The starting design was a 120-residue nanobody (VHH) set against a helical surface of the outer membrane chaperone Skp from Petrotoga sp. 9PW.55.5.1. All structures and binding outcomes here were computed predictions, not measurements.

Target sequence: MYLLKKLVENYYKWKDLETLYQRDLQFYQGKISEMEQQFLDLQRSGATPEELQQNYQQIQARINQYDQALQIEYQQKMNQITNEVALKISQYAKDNGYDLILNEIGVIYFNPKWDITNDIIEYLNNEENKTN

Starting nanobody: QVQLQESGGGLVQPGGSLRLSCAASGLFSFRTTISWYRQAPGKERELVATTSIGDGSTQYADSVKGRFTISRDNAKNTVSLQMNSLKPEDTAVYYCNLRRTILGVATDYWGQGTQVTVSS

Predicted starting complex, target first:
Amino acid sequence: MYLLKKLVENYYKWKDLETLYQRDLQFYQGKISEMEQQFLDLQRSGATPEELQQNYQQIQARINQYDQALQIEYQQKMNQITNEVALKISQYAKDNGYDLILNEIGVIYFNPKWDITNDIIEYLNNEENKTN
Amino acid sequence: QVQLQESGGGLVQPGGSLRLSCAASGLFSFRTTISWYRQAPGKERELVATTSIGDGSTQYADSVKGRFTISRDNAKNTVSLQMNSLKPEDTAVYYCNLRRTILGVATDYWGQGTQVTVSS
């Protein structure tokens, strides 16, 4: 039996994805702030109401594009990692003679001697078991 | 169109706990706050908790501080309200609100609400 929460916290592909997500978030926040400042500069320079409305609509469209990019890419990568982990745990079970491997979902109690979480983390993070 | 759906309401005894969830039809990562409001019968809708998605800052009504926790669940792309030590005065319909604010212009989206009843 393994603890899914501990696995997610310690599997390098999930950790790498979280790091990338945070960097992209910070990057997009910076771009949005630049566009908002450009709007304020345009306003101070005496732009017409029509020019300001058009610029505002461009800002809204760009923010929607950033939300979509984050959603599509990271949801797809999360799904890929989830599927990969399931396949690798299945192979680990076969190679080590397990008939059944469970996570903690719906389990009220299990004896810690049944806990293979660290063994699974070690297997998944081993250089020989990493995939491209 | 953004659609919000609350879940997790129900009947609970005083001192009990409930977890409310708010699911949006899409992800909103920028210039967005998610809030929980509640409305008891014969009363005005009141703010319970707010989180800013961008910086993760939170604010709570004084009446719920220390008992309620607002959080975003990254794995489920949901915003949740953990309600502990529930009291009869917490009985209300709870609403999820999503507000996007760009250059001072706000757009609000509301869910239909979920009933929470705290009764001995």
């Amino acid at each position: 039996m393994y603890l899914l929460k501990k696995l997610v916290e310690n599997y390098y592909k999930w950790k790498d994805l979280e790091t990338l997500y945070q960097r992209d978030l910070q990057f997009y926040q910076g771009k949005i702030s630049e566009m908002e400042q450009q709007f304020l500069d345009l306003q101070r320079s005496g732009a017409t109401p029509e020019e300001l409305q058009q610029n505002y609509q461009q800002i809204q469209a760009r923010i929607n594009q950033y939300d979509q990019a984050l959603q599509i890419e990271y949801q797809q990568k999360m799904n890929q990692i989830t599927n990969e982990v399931a396949l690798k745990i299945s192979q680990y079970a076969k190679d080590n003679g397990y008939d059944l491997i469970l996570n903690e979902i719906g389990v009220i109690y299990f004896n810690p001697k049944w806990d293979i979480t660290n063994d699974i983390i070690e297997y998944l993070n081993n250089e020989e078991n990493k995939t491209n | 169109q953004v659609q919000l759906q609350e879940s997790g309401g129900g009947l609970v005894q005083p001192g009990g706990s409930l977890r409310l969830s708010c699911a949006a039809s899409g992800l909103f990562s920028f210039r967005t706050t998610i809030s929980w409001y509640r409305q008891a019968p014969g009363k005005e809708r009141e703010l319970v908790a707010t989180t800013s998605i961008g910086d993760g800052s939170t604010q709570y009504a004084d009446s719920v501080k220390g008992r309620f926790t607002i959080s975003r669940d990254n794995a489920k792309n949901t915003v949740s309200l953990q309600m502990n030590s529930l009291k009869p005065e917490d009985t209300a319909v709870y609403y999820c609100n999503l507000r996007r604010t760009i250059l001072g212009v706000a757009t609000d989206y509301w869910g239909q609400g979920t009933q929470v009843t705290v009764s001995s």

Residues are numbered sequentially along each chain, not by an antibody scheme. The binder used mainly two loops. In CDR1, Phe30 lay among target residues including Leu25, Tyr28, Ile32, Tyr66 and Leu70, while Arg31 paired with target Glu36. In CDR3, Arg100 paired with target Asp67, and Ile102, Leu103 and Val105 gathered around target Tyr56. Every replacement below was made in the binder.

## Step 1: positions 27, 29 and 103

The replacements were leucine 27 to glutamate, serine 29 to aspartate and leucine 103 to tyrosine. On the target, Leu27 had touched Gln71, the Ser29 backbone had hydrogen-bonded to Asp67, and Leu103 had packed against Glu36, Phe39, Leu40 and Tyr56.

Together, these changes greatly decreased predicted affinity. No reliable pose emerged. New acids near target Asp67 may have been repelled, or the tyrosine may have been too bulky.

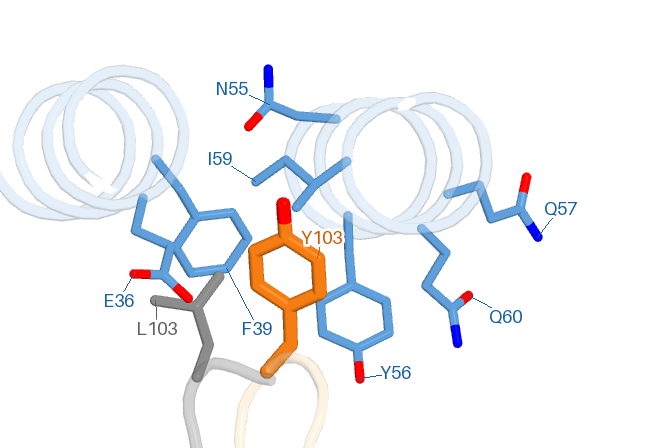
Leucine 103 to tyrosine, overlaid on the earlier pose near target Glu36, Phe39 and Tyr56, with the old side chain gray, the new one orange and target residues blue. Only one of the repeated predictions is pictured each time, with dashes for its possible hydrogen bonds; the text follows the consensus of the predictions, so the two can differ.

## Step 2: positions 29, 54 and 103

This step changed serine 29 to arginine, glycine 54 to asparagine and leucine 103 to isoleucine. Ser29 and Leu103 had the contacts just described, and Gly54 in CDR2 had grazed target Gln29.

The predicted outcome was a large loss of affinity. The binder could not be placed with confidence. Isoleucine branches nearer the backbone than leucine and may have fitted poorly, but no replacement was isolated.

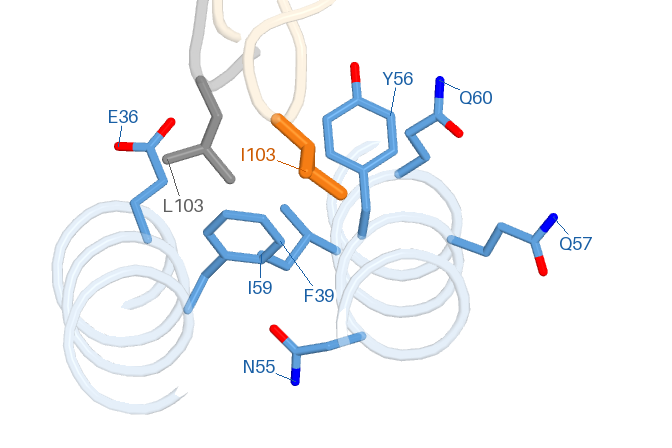
Leucine 103 to isoleucine, overlaid on the earlier pose near target Glu36, Phe39 and Tyr56.

## Step 3: positions 28 and 54

The replacements were phenylalanine 28 to proline and glycine 54 to serine. The old residues had only brushed target Asp67 and Gln29, respectively.

With both in place, predicted binding was stronger than for the starting design, and this variant became the running best. Ser54 hydrogen-bonded to target Gln29, while Pro28 remained peripheral. Binder Ser29 and Arg72 gained hydrogen bonds to target Tyr21, and the Phe30 backbone gained one to Asp67, although Leu27 left target Gln71. The new hydroxyl, a stiffer CDR1, or both may have helped.

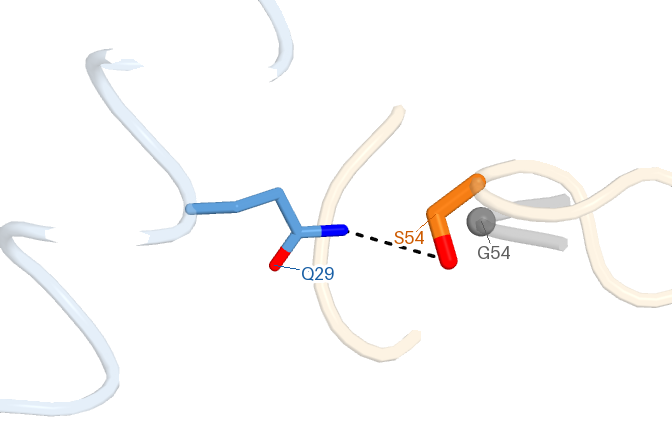
Glycine 54 to serine beside target Gln29.

## Step 4: positions 29, 31 and 102

This step changed serine 29 to histidine, arginine 31 to tyrosine and isoleucine 102 to tyrosine. On the target, Ser29 had bonded to Tyr21 and Asp67, and Arg31 to Gln29, Ser33 and Glu36. Ile102 had packed against Tyr56, Gln60 and Ile63, with a backbone hydrogen bond to Tyr56.

The trio was predicted to make the binder far less potent than the running best. His29 kept its hydrogen bonds and added packing, but Tyr31 retained only contact with target Ile32, and Tyr102 lost the backbone bond. Binder Ser54, Leu103 and Val105 also lost contacts. The rings probably could not compensate for the missing polar interactions.

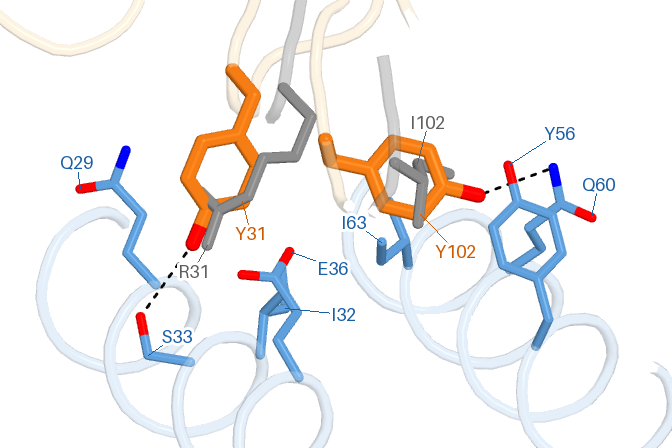
Isoleucine 102 to tyrosine and arginine 31 to tyrosine, with target Ile32, Glu36, Tyr56 and Ile63.

## Step 5: position 29

The single replacement was serine 29 to threonine. The serine had hydrogen-bonded to target Tyr21 and, through its backbone, to Asp67.

The change increased predicted affinity and was carried forward. Thr29 kept the backbone bond, yet both it and binder Arg72 lacked their earlier bonds to Tyr21. The contacts did not explain the gain, though threonine's branched side chain may have steadied the loop.

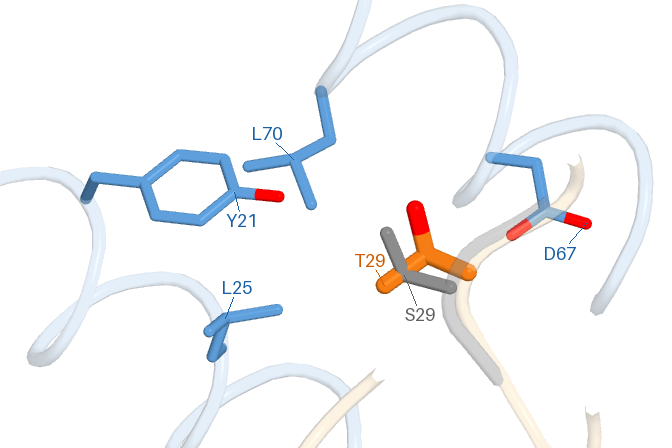
Serine 29 to threonine near target Tyr21, Leu25, Asp67 and Leu70.

## Step 6: positions 28, 29 and 31

The replacements were proline 28 to threonine, threonine 29 to glutamate and arginine 31 to alanine. Pro28 had skimmed target Asp67, Thr29 had bonded to it, and Arg31 had engaged target Gln29, Ser33 and Glu36.

The prediction was a large loss of affinity. No dependable pose was found. Removing a positive charge and adding a negative one probably suited this acidic patch poorly.

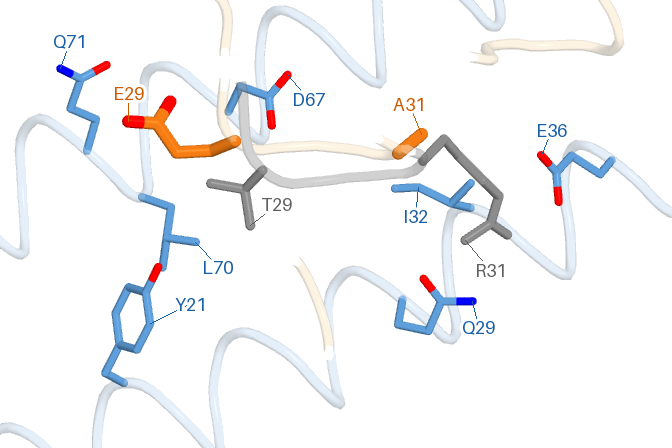
Threonine 29 to glutamate and arginine 31 to alanine, overlaid on the earlier pose near target Glu36 and Asp67.

## Step 7: positions 30, 54 and 102

This step changed phenylalanine 30 to tyrosine, serine 54 to threonine and isoleucine 102 to valine. Phe30 had filled its largely hydrophobic site, Ser54 by then only grazed target Leu25, and Ile102 had spanned target Tyr56, Gln60 and Ile63.

With these in place, modelled binding was much weaker than for the running best. The pose shifted. Tyr30 hydrogen-bonded to the backbone of target Leu25 but no longer packed against Asp67 or Leu70. The shorter Val102 lost target Gln60, and Thr54 stayed marginal. Accommodating the tyrosine hydroxyl may have displaced the binder.

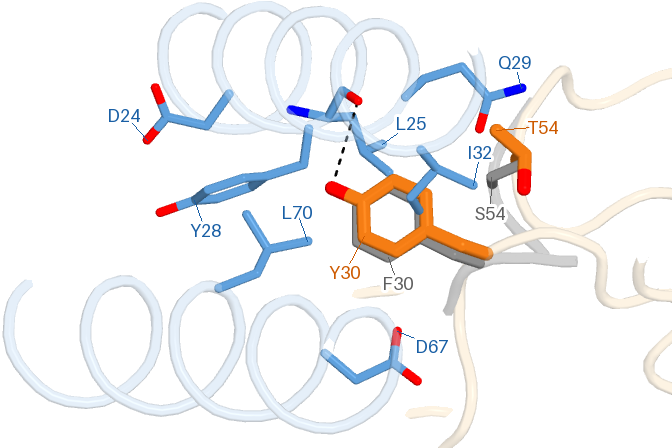
Phenylalanine 30 to tyrosine and serine 54 to threonine near target Leu25, Tyr28, Gln29 and Leu70.

## Step 8: positions 28, 29 and 34

The replacements were proline 28 to phenylalanine, threonine 29 to serine and isoleucine 34 to leucine. Pro28 and Thr29 had adjoined target Asp67, while Ile34 had no steady target contact.

The set was predicted to leave the binder far less potent. Its placement became uncertain. Phe28 and Ser29 had both been compatible with the starting pose, casting some suspicion on Leu34, which may have disturbed the support beneath CDR1.

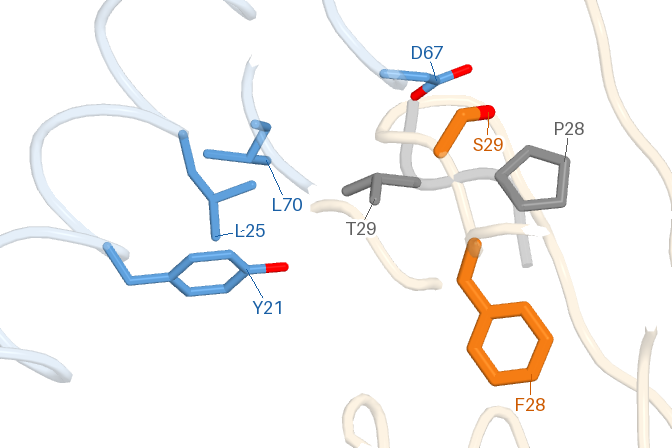
Threonine 29 to serine and proline 28 to phenylalanine, overlaid on the earlier pose near target Tyr21 and Asp67.

## Step 9: positions 34, 52 and 53

This step changed isoleucine 34 to valine, serine 52 to asparagine and isoleucine 53 to leucine. None of the old residues had touched the target consistently.

These changes increased predicted affinity, and all three entered the running best. The new residues also made no steady contact, but the binder's framework did. The backbone of binder Asn74 hydrogen-bonded to target Tyr74, and binder Lys76 formed a salt bridge with target Glu18 and packed against Tyr21. The effect was probably indirect, through loop shape or binder orientation.

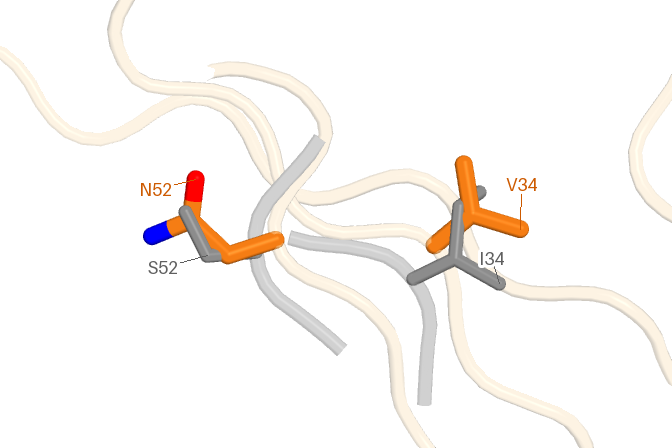
Isoleucine 34 to valine and serine 52 to asparagine, with no target residue near enough to be drawn.

## Step 10: position 31

The replacement was arginine 31 to tryptophan. On the target, the arginine had hydrogen-bonded to Gln29, lain against Ile32 and paired with Glu36.

The predicted outcome was a large loss of affinity. No credible pose remained. A rigid, neutral ring cannot form the salt bridge and may also have crowded the site.

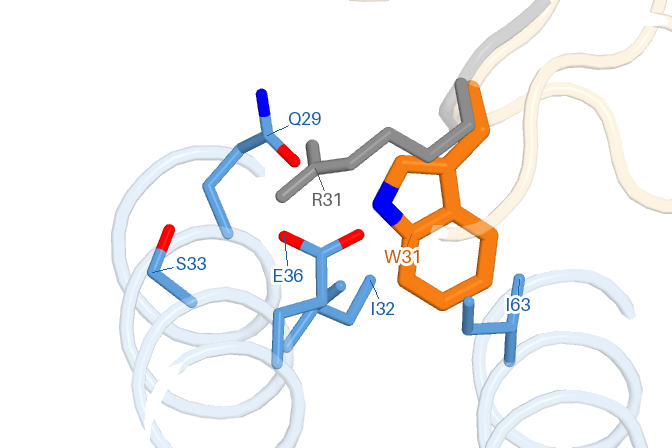
Arginine 31 to tryptophan, overlaid on the earlier pose near target Gln29, Ile32 and Glu36.

## Step 11: positions 30, 102 and 105

The replacements were phenylalanine 30 to histidine, isoleucine 102 to methionine and valine 105 to isoleucine. Phe30 had occupied the site lined by target Leu25, Tyr28 and Tyr66, and the other two had rested on target Tyr56.

With these in place, predicted binding was far weaker than for the running best. The complex could not be modelled confidently. Both hydrophobic patches had been altered, so this step alone could not locate the cause.

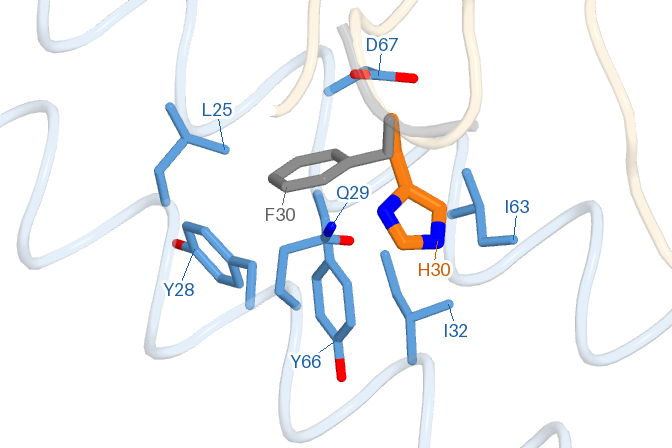
Phenylalanine 30 to histidine, overlaid on the earlier pose near target Leu25, Tyr28, Ile63 and Tyr66.

## Step 12: position 30

Here phenylalanine 30 to histidine was the only replacement. The phenylalanine had packed against target Leu25, Tyr28, Gln29, Ile32, Tyr66, Asp67 and Leu70.

Histidine alone was predicted to render the binder far less potent. Again no reliable pose emerged, so this replacement could account for the preceding result. A smaller, polar ring probably filled the hydrophobic site poorly and was costly to bury.

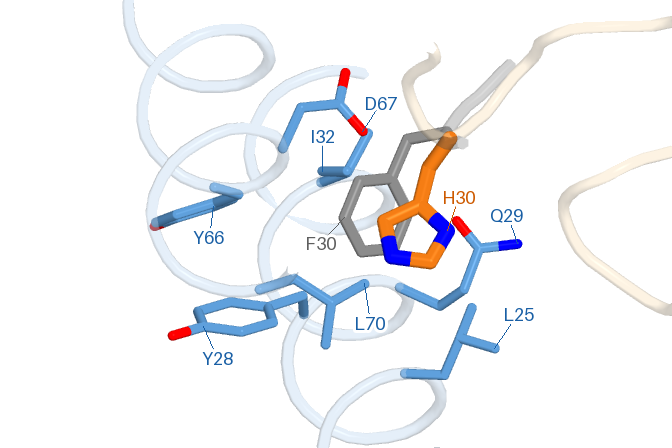
Phenylalanine 30 to histidine, overlaid on the earlier pose among target Leu25, Tyr28, Ile32, Tyr66 and Leu70.

## Step 13: positions 29, 30 and 105

This step changed threonine 29 to arginine, phenylalanine 30 to isoleucine and valine 105 to glycine. On the target, Thr29 had touched Asp67 and Leu70, Phe30 the site just described, and Val105 Tyr56.

The changes sharply decreased predicted affinity. Arg29 reached target Tyr21 and Leu25, but Ile30 lost Leu25, Gln29, Ile32 and Leu70 while gaining Ile63. Gly105 made no steady contact. Binder Arg72 replaced Lys76 opposite target Glu18, and binder Arg19 approached the like-charged target Lys5. Poorer packing and this repulsion may both have contributed.

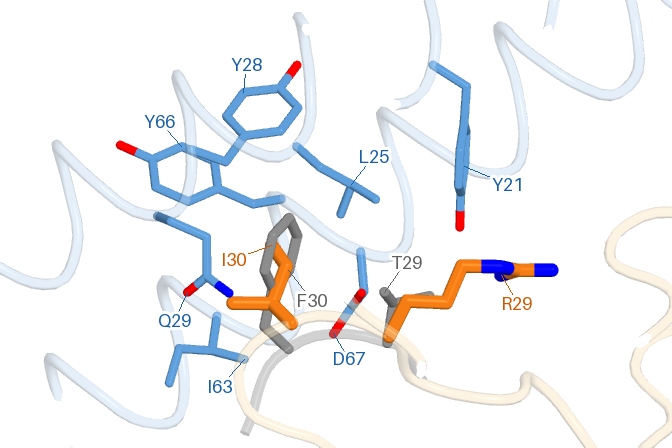
Phenylalanine 30 to isoleucine and threonine 29 to arginine, with target Tyr21, Leu25, Tyr28 and Tyr66.

## Step 14: positions 102 and 103

The replacements were isoleucine 102 to leucine and leucine 103 to valine. Both old residues had packed against target Tyr56, with Ile102 also reaching Gln60 and Leu103 reaching Leu40.

The prediction for this pair was a loss of affinity. Leu102 traded target Gln60 for Ile59 and lost the backbone bond to Tyr56. Val103 gained a backbone bond to target Glu36 but no longer reached Leu40. The framework contacts from step 9 also disappeared. Side-chain shape appeared to matter even among similar hydrophobic residues.

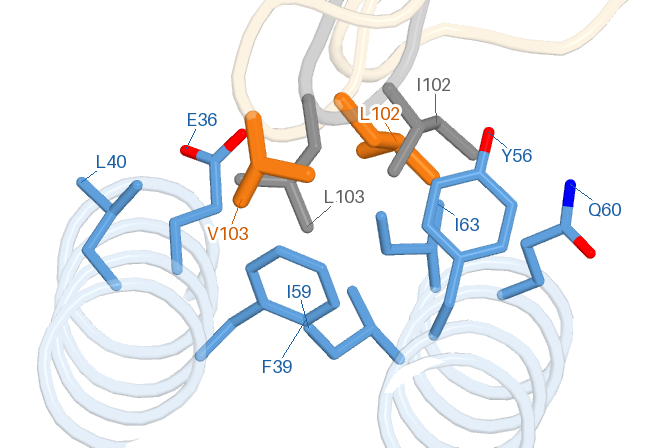
Isoleucine 102 to leucine and leucine 103 to valine near target Phe39, Leu40, Tyr56 and Gln60.

## Step 15: position 31

The replacement was arginine 31 to lysine. The arginine had contacted target Gln29, Ile32 and Glu36.

With lysine in place, predicted binding was much weaker than for the running best. No trustworthy pose was obtained. Positive charge alone seemed insufficient, perhaps because arginine's longer reach and broad guanidinium group let it engage Gln29 and Glu36 together.

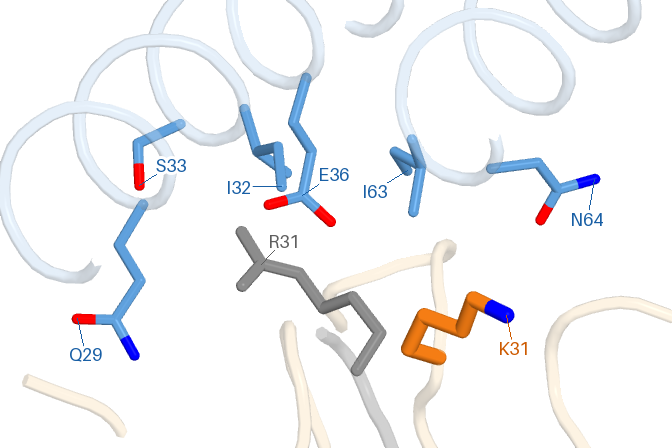
Arginine 31 to lysine, overlaid on the earlier pose near target Gln29, Ile32 and Glu36.

## Step 16: position 100

The replacement was arginine 100 to tyrosine. The arginine had hydrogen-bonded to target Asn64 and formed a salt bridge with Asp67.

Tyrosine was predicted to make the binder less potent. It packed against target Ile63 but made neither polar interaction. Binder Thr29 gained a hydrogen bond to target Asp67, while Phe30 and Asn74 lost their backbone bonds and Lys76 its salt bridge. Arg100 probably helped hold the wider interface in register.

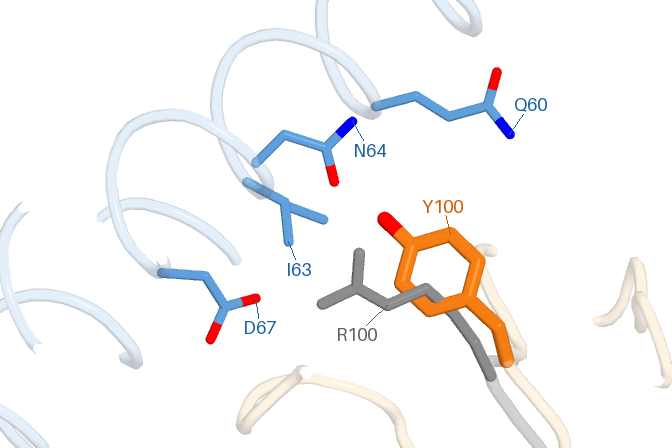
Arginine 100 to tyrosine near target Ile63, Asn64 and Asp67.

## Step 17: positions 28, 31 and 105

This step changed proline 28 to serine, arginine 31 to phenylalanine and valine 105 to glutamate. On the target, Pro28 had grazed Asp67, Arg31 had paired with Glu36, and Val105 had rested on Tyr56.

These changes greatly decreased predicted affinity. The pose was left unresolved. Losing Arg31 was a likely cause, given steps 10 and 15, although a charge at a hydrophobic contact may also have hurt.

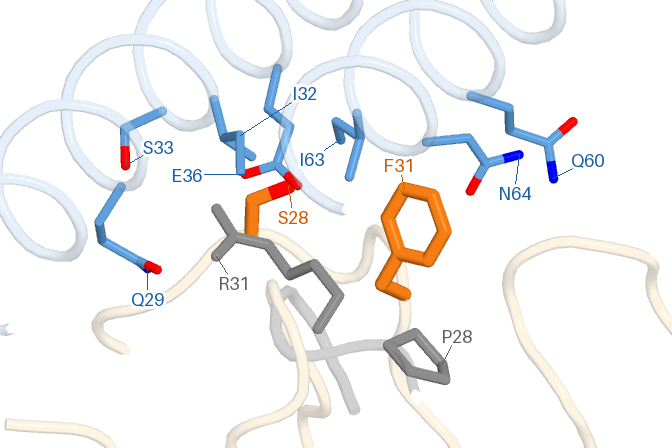
Arginine 31 to phenylalanine and proline 28 to serine, overlaid on the earlier pose with target Gln29, Ile32 and Glu36.

## The final design and the target's preferences

The best design overall came from step 9 and carried Pro28, Thr29, Val34, Asn52, Leu53 and Ser54. It had a confidently modelled interface and was predicted to bind far more strongly than the starting design.

Final nanobody: QVQLQESGGGLVQPGGSLRLSCAASGLPTFRTTVSWYRQAPGKERELVATTNLSDGSTQYADSVKGRFTISRDNAKNTVSLQMNSLKPEDTAVYYCNLRRTILGVATDYWGQGTQVTVSS

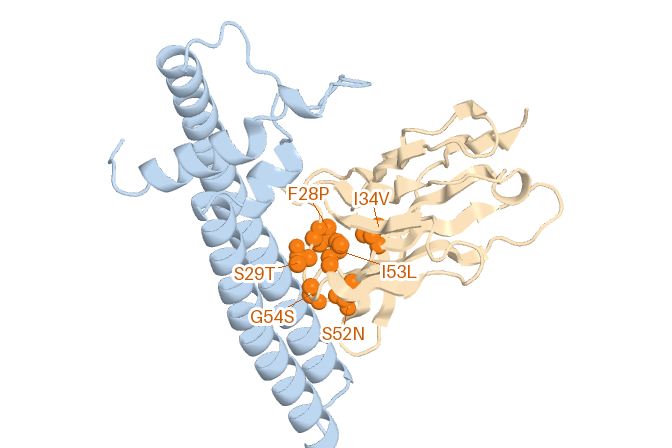
The whole final complex, with the target pale blue, the binder pale orange and side chains that differ from the start as orange spheres.

The predictions favored keeping the central contacts and adjusting their surroundings. Binder position 30 called for phenylalanine, a nonpolar ring among target Leu25, Tyr28, Ile32, Tyr66 and Leu70. Positions 31 and 100 called for arginines facing target Glu36 and Asp67. Ile102, Leu103 and Val105 suited the patch around target Tyr56, although none was varied alone.

Around this core, threonine was preferred to serine at position 29. Pro28 with Ser54 helped as a pair, and Val34, Asn52 and Leu53 as a group. The binder's framework extended the final interface, with Arg72 meeting target Tyr21, Asn74 meeting Tyr74, Lys76 meeting Glu18 and Asn77 meeting Gln71.

The predictions argued most clearly against histidine at position 30, tyrosine at position 100, and replacing Arg31, even with lysine. On evidence from combined replacements only, they also disfavored acids near target Asp67 and reshaping the hydrophobic tip of CDR3.